Engineer: A tyrosine near the C-terminus of 5-hydroxyisourate hydrolase marks this site, together with histidines and an arginine on nearby strands.

The target is: MSLSTHVLDAAKGLPAAGVAVRLDRRGEDGAWTTLAEASTDADGRIKEWGVLPQEGVHRLTFGTEGLSEFYPEVAVAFTIGDPGRHYHVPLLISPFAYSTYRGS

The starting nanobody is: QVQLQESGGGLVQPGGSLRLSCAASGFISSILLMYWVRQAPEKGLEWVSTIIHGNGITYYKDSVKGRFTVSRDNAKNTLYLQMNSLKPEDAAQYYCATWAIDDYEEDEYRGQGTQVTVSS

A model of the two together, with the target as the first chain:
């Protein structure tokens, strides 16, 4: 029933606060609809979006200009198959690499 | 849980060298990256160097580039910091730290630290 993310500056080992993140959902026609926008807190996390996740393809878009000149934006699409579950989709980012994974 | 234990600190003259070690134990398969931070008296924590666990890429604070080398011995689960050409401003308590997955999310772990003193 919930979606969280965590942004880490992987080069410095610091949580990345104040990172803007947009949550989109893909419709049947392939068009994206923005569901929410939020910013990471002091611990680099977003735990509340003001919407309930639904089944389907979603996308988190991270505004990462302050963390990487080369990656000014990172978009991660993922599938929610069981909306009753918690999903954790973090971003570890450094100047020339990033990674993400499903935490839960 | 991940446990970290630093060693190798001590007293050295300016221009000298030290090698710090950080032994990792516990649930080490969950480690994402390891790094060194330091804290001088009445100062905040200052990042020094990082090694990314998966790909081995290293990063350094500008003021230590060329003098410090971070490395990892995977067989011993040990992180090292080779510190050469030490300066008085490098004197600090040095901590080994990591971000690791614990109970589905990322948590930070830090050791107790080891003291580096640089004096003439």

How do they meet?

Analyst: All structures and binding effects here are computed, not measured in a laboratory. Numbering is sequential along each chain rather than by an antibody scheme. The binder's CDR3 reaches that tyrosine, target Y101, along with H6, H88 and R45. CDR1, CDR2 and framework W47 surround the target's A10 to G13 stretch, and CDR2 extends to its S94 and P95.

Engineer: What happens with Y35L in CDR1 and E105L in CDR3?

Analyst: The variant ranks lower, so the start remains the current lead. Binder Y35 hydrogen-bonds to the backbone of target G13, whereas leucine only grazes K12 and G13. Binder L105 still rests against target H88 but loses the salt bridge to R45. Either polar loss could be responsible.

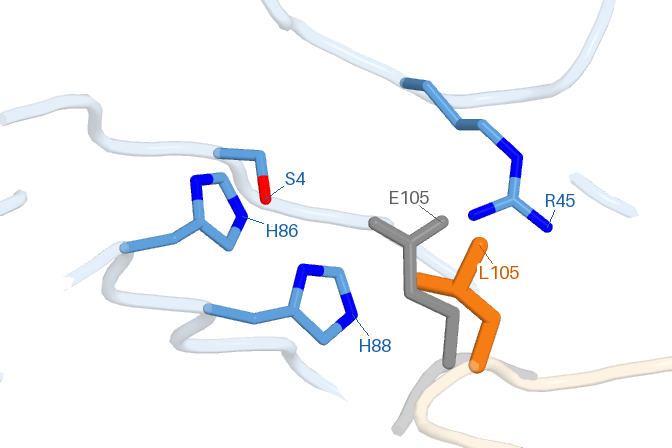
Binder E105L is shown with the old side chain gray, the new one orange, and target S4, R45, H86 and H88 blue. Only one of the repeated predictions is pictured each time, with dashes for its possible hydrogen bonds; the text counts only contacts that most of the models share.

Engineer: And H53I in CDR2 with D107E in CDR3?

Analyst: That is a predicted gain, and both carry forward. Binder position 53 has no lasting target contact before or after, and either acid at 107 merely brushes target R45. The contacts don't explain the result.

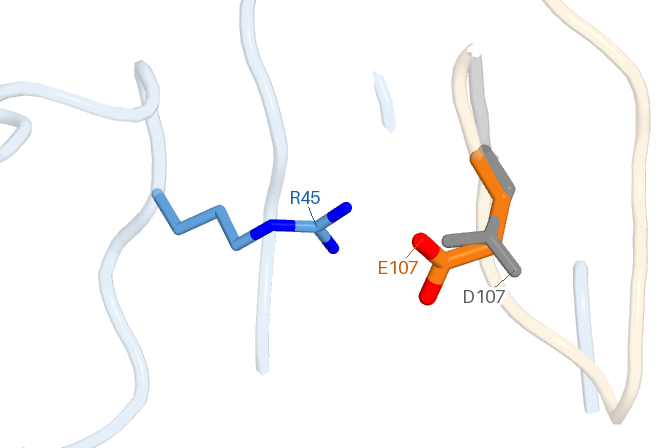
Binder D107E is shown beside target R45.

Engineer: What about E106L in CDR3?

Analyst: It is expected to be a much weaker binder. Binder E106 hydrogen-bonds to target H6, H88 and Y101. Leucine still lies against H6, L8 and Y101 and keeps the backbone bond to target R45, but its side chain cannot accept hydrogen bonds. That probably leaves the pocket's polar groups without a partner.

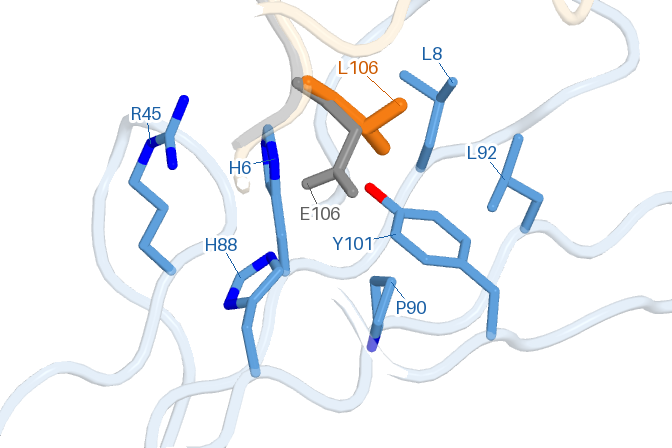
Binder E106L is shown among target H6, R45, H88 and Y101.

Engineer: How does Y59V in CDR2 fare?

Analyst: It brings a large predicted loss. Binder Y59 lies against target A11, S94 and P95 and hydrogen-bonds to S94. Valine retains only A11, apparently too short to reach the others.

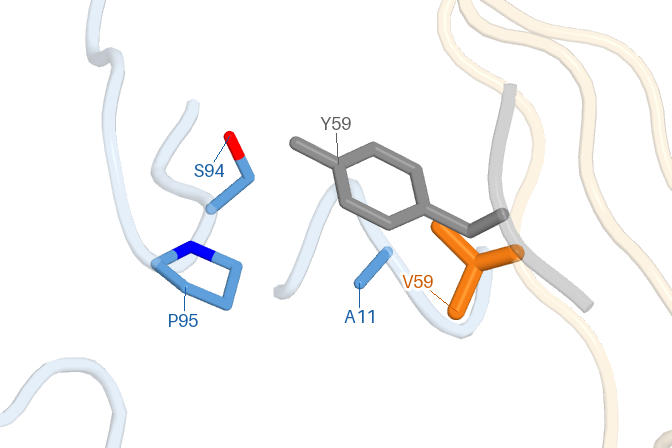
Binder Y59V is shown with target A11, S94 and P95.

Engineer: Suppose Y35W is paired with Y59T?

Analyst: That variant ranks far lower. Neither new residue can be placed reliably, so their contacts are unknown. Tryptophan may crowd the space by target G13, and threonine may fall short of target S94, but both ideas are conjecture.

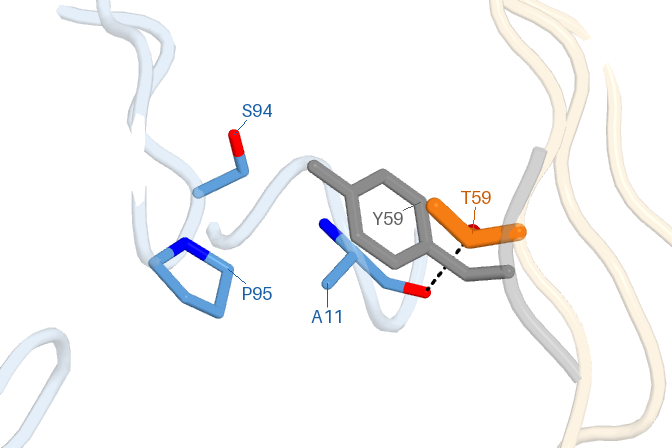
Binder Y59T is shown near target A11, S94 and P95.

Engineer: And Y59A alone?

Analyst: It is predicted to be strongly deleterious. Like valine, alanine touches target A11 and gives up S94 and P95. This suggests that a small nonpolar group cannot replace tyrosine's reach and hydrogen bond.

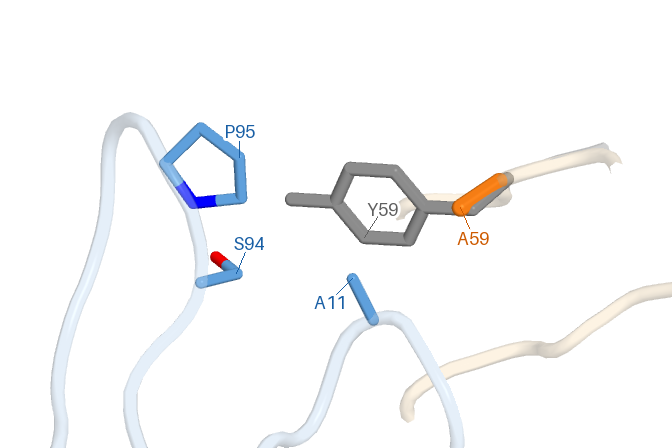
Binder Y59A is shown facing target A11, S94 and P95.

Engineer: What does E108N in CDR3 do?

Analyst: This variant is expected to be a stronger binder and becomes the current lead. Both side chains only skim target G13, so the contacts offer no explanation. Removing a negative charge from an acidic loop might help.

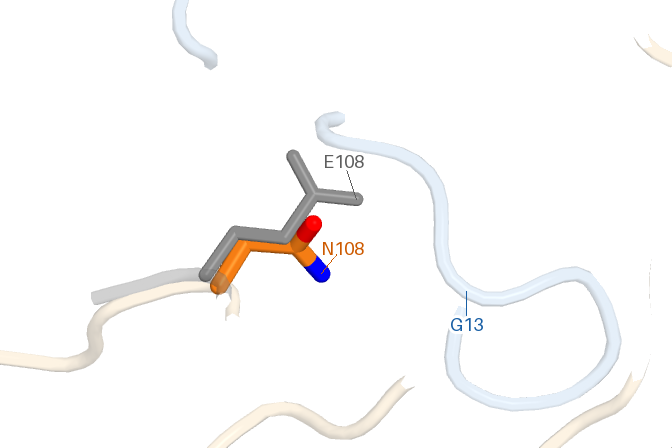
Binder E108N is shown beside target G13.

Engineer: How does E106L do with N108 in place?

Analyst: It ranks far below the current lead. The hydrogen bonds to target H6, H88 and Y101 disappear, and binder L32 also loses touch with target Y101. Leucine's new contact with target L92 appears to be poor compensation.

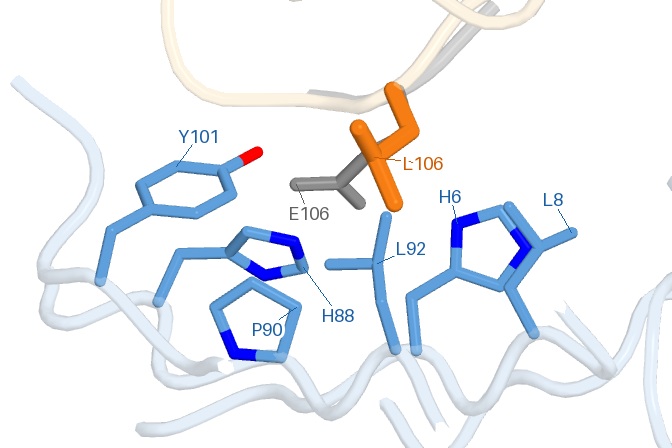
Binder E106L is shown among target H6, H88, L92 and Y101.

Engineer: What about W99L with E105Q, both in CDR3?

Analyst: The pair gives a large predicted loss, with no dependable placement for either new residue. In the current lead, binder W99 spans target H6, L8, G13 and P15 and hydrogen-bonds to the G13 backbone. Leucine lacks both the broad ring and its NH donor. That is a plausible cause, although E105Q also removes the charge paired with target R45.

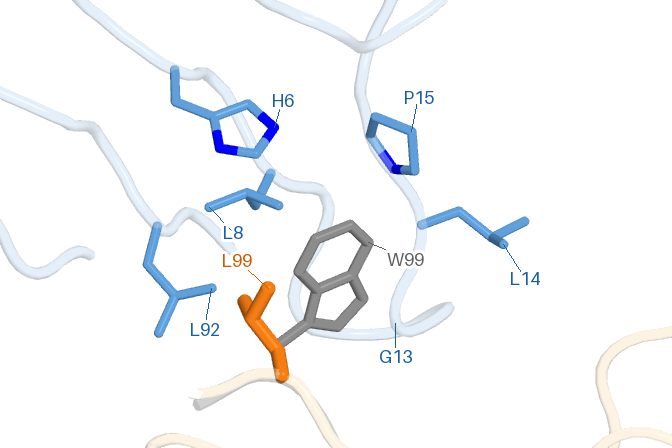
Binder W99L is shown with target H6, L8, G13 and P15.

Engineer: And I53H together with E106L?

Analyst: That is predicted to be strongly deleterious. The restored histidine at binder 53, like isoleucine, makes no persistent target contact. Binder L106 again forfeits the hydrogen bonds to target H6, H88 and Y101, which probably accounts for most of the loss.

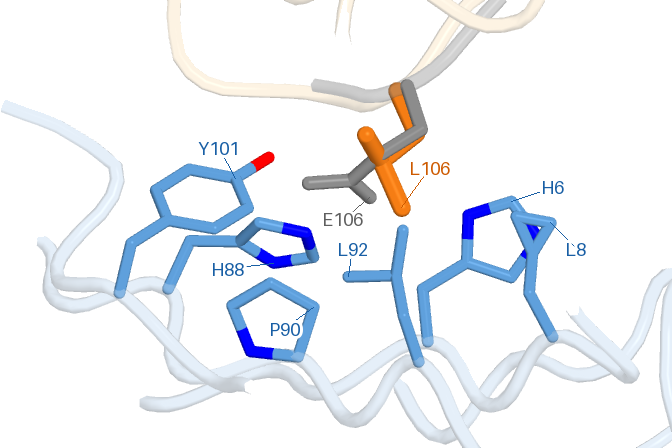
Binder E106L is shown with target H6, L8, H88 and Y101.

Engineer: How about L32W in CDR1 with Y59F?

Analyst: The variant is expected to be a much weaker binder. Binder F59 keeps its contacts with target A11, S94 and P95 but lacks the hydroxyl that bonds to S94. Binder W32 stays against target L92 while trading Y101 for L8. The missing hydroxyl, the added bulk or both could be at fault.

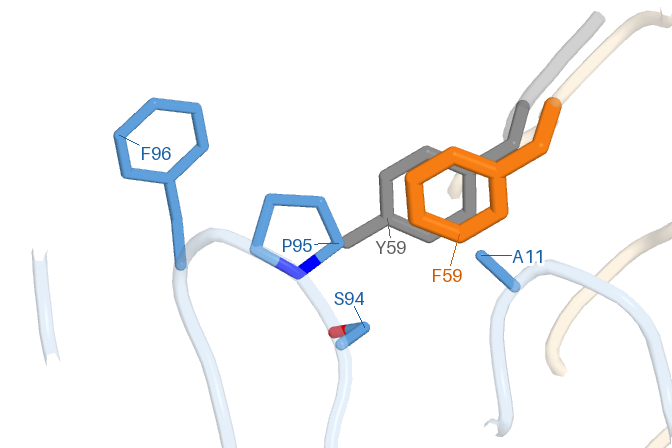
Binder Y59F is shown with target A11, S94, P95 and F96.

Engineer: What comes of E105Q with N108H?

Analyst: They are predicted to be beneficial together, and this becomes the current lead. Binder Q105 replaces the salt bridge to target R45 with a hydrogen bond and stays against H88. Binder H108 has no stable contact, where asparagine grazed target G13. Elsewhere, binder Y104 gains a backbone-to-backbone hydrogen bond with target S104, while binder L32 leaves target Y101. A neutral partner seems acceptable to R45, but neither substitution can take the credit alone.

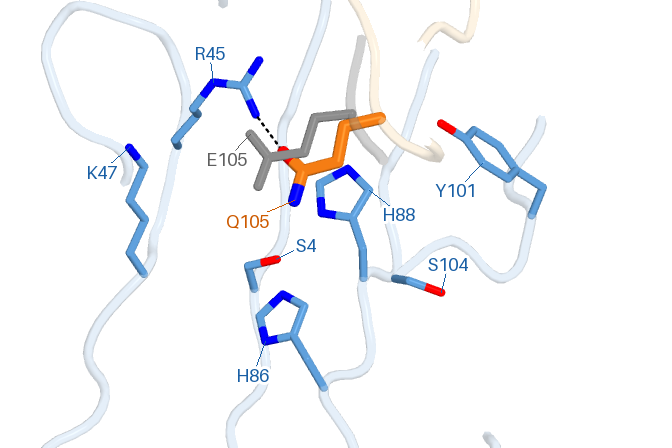
Binder E105Q is shown with target R45, H88, Y101 and S104.

Engineer: And Y104D in CDR3?

Analyst: It is predicted to be neutral, so the current lead keeps tyrosine. Aspartate preserves the contacts with target G103 and S104, including the backbone bond, and adds a side-chain hydrogen bond to S104. The aromatic ring seems dispensable here.

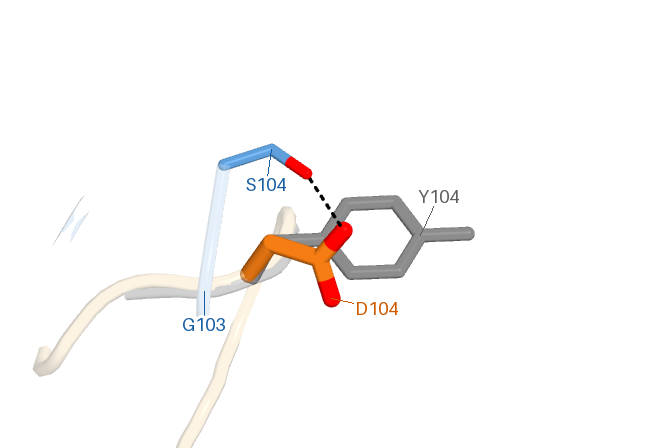
Binder Y104D is shown beside target G103 and S104.

Engineer: What if Q105E accompanies E106L?

Analyst: That ranks far lower. Binder E105 regains the salt bridge to target R45 but leaves H88, and binder Y104 loses its backbone bond to target S104. Binder L106 lacks the bonds to target H6, H88 and Y101. An acid next door apparently cannot stand in for E106.

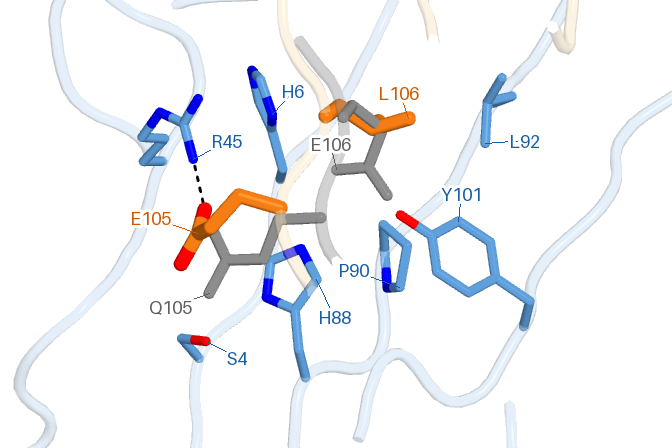
Binder Q105E and E106L are shown with target H6, R45, H88 and Y101.

Engineer: And Y104D with E106L?

Analyst: The predicted loss is large. Binder D104 hydrogen-bonds to target S104 and, through its own backbone, to target Y101, though the backbone pairing with S104 goes. Since Y104D alone is predicted to be neutral, the likelier cause is binder L106 giving up glutamate's hydrogen bonds in the histidine pocket.

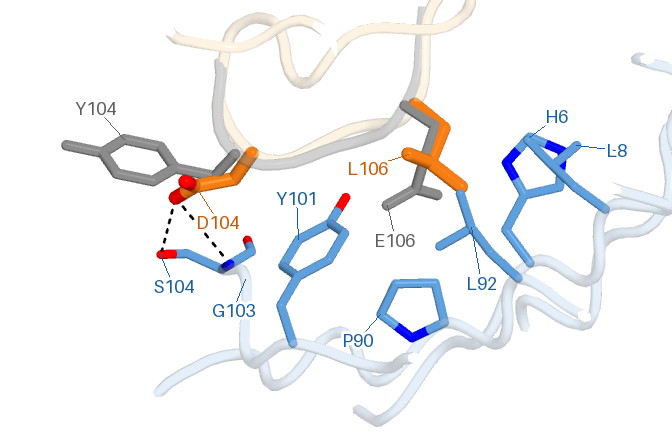
Binder Y104D and E106L are shown with target H6, Y101, G103 and S104.

Engineer: How do Y35F and Y59N fare?

Analyst: Together they are predicted to be strongly deleterious. Binder F35 still touches target G13 but cannot bond to its backbone, and binder N59 reaches only target A11, losing S94 and P95. Binder W47 gains a hydrogen bond to the backbone of target K12, seemingly too little to offset this. The two substitutions' effects cannot be separated.

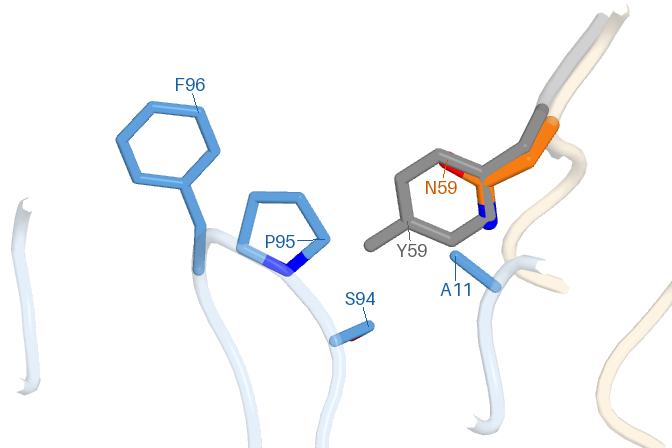
Binder Y59N is shown with target A11, S94, P95 and F96.

Engineer: What about L32Y with I57L in CDR2?

Analyst: This variant is expected to be a much weaker binder. Binder Y32 meets target L92 as leucine does, and neither residue at binder 57 holds a target contact. Farther away, binder Q105 loses target R45 and H88, and binder E106 loses target L8. The larger ring may displace CDR3, though I57L could contribute.

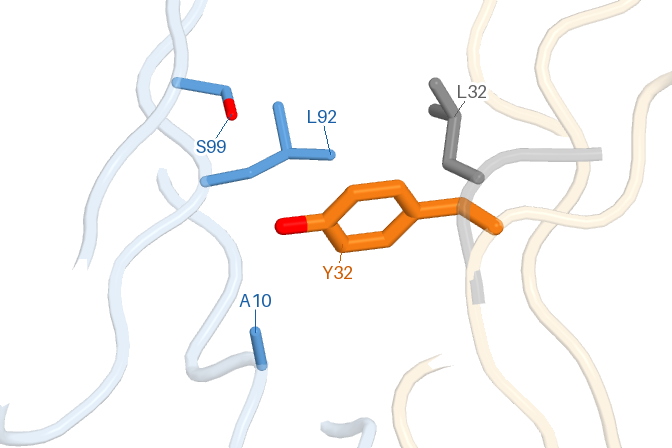
Binder L32Y is shown with target A10, L92 and S99.

Engineer: Which design ranks highest overall?

Analyst: The one carrying H53I, E105Q, D107E and E108H relative to the start. It is expected to be a much stronger binder than the start, and its interface is predicted with confidence.

Its sequence is: QVQLQESGGGLVQPGGSLRLSCAASGFISSILLMYWVRQAPEKGLEWVSTIIIGNGITYYKDSVKGRFTVSRDNAKNTLYLQMNSLKPEDAAQYYCATWAIDDYQEEHYRGQGTQVTVSS

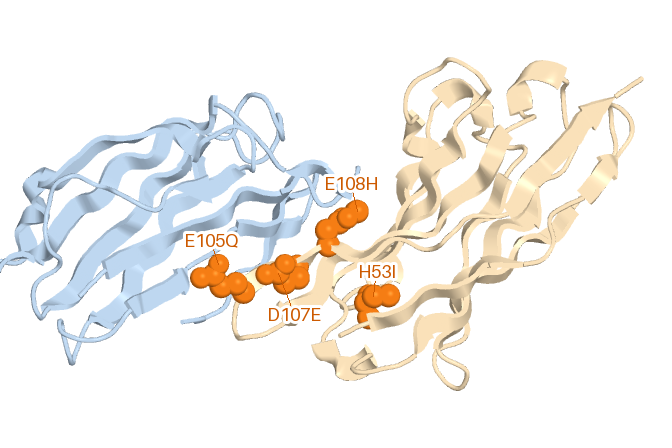
The whole final complex is shown with the target pale blue, the binder pale orange and the side chains that differ from the start as orange spheres.

Engineer: So what does this target want from a binder?

Analyst: The predictions most clearly favor glutamate at binder 106, hydrogen-bonding to target H6, H88 and Y101, and tyrosine at binder 59, reaching target S94 and P95. Leucine at 106 and short side chains at 59 are the things to avoid.

On the less certain evidence of paired substitutions, they favor binder Y35 and W99 as donors to the target's G13 backbone, leucine over a large aromatic at binder 32, and a polar residue such as glutamine at binder 105, facing target R45. Binder 104 accepts tyrosine or aspartate. At the margins, the predictions favor binder I53 with E107, and moving away from glutamate at 108, for reasons the contacts leave open.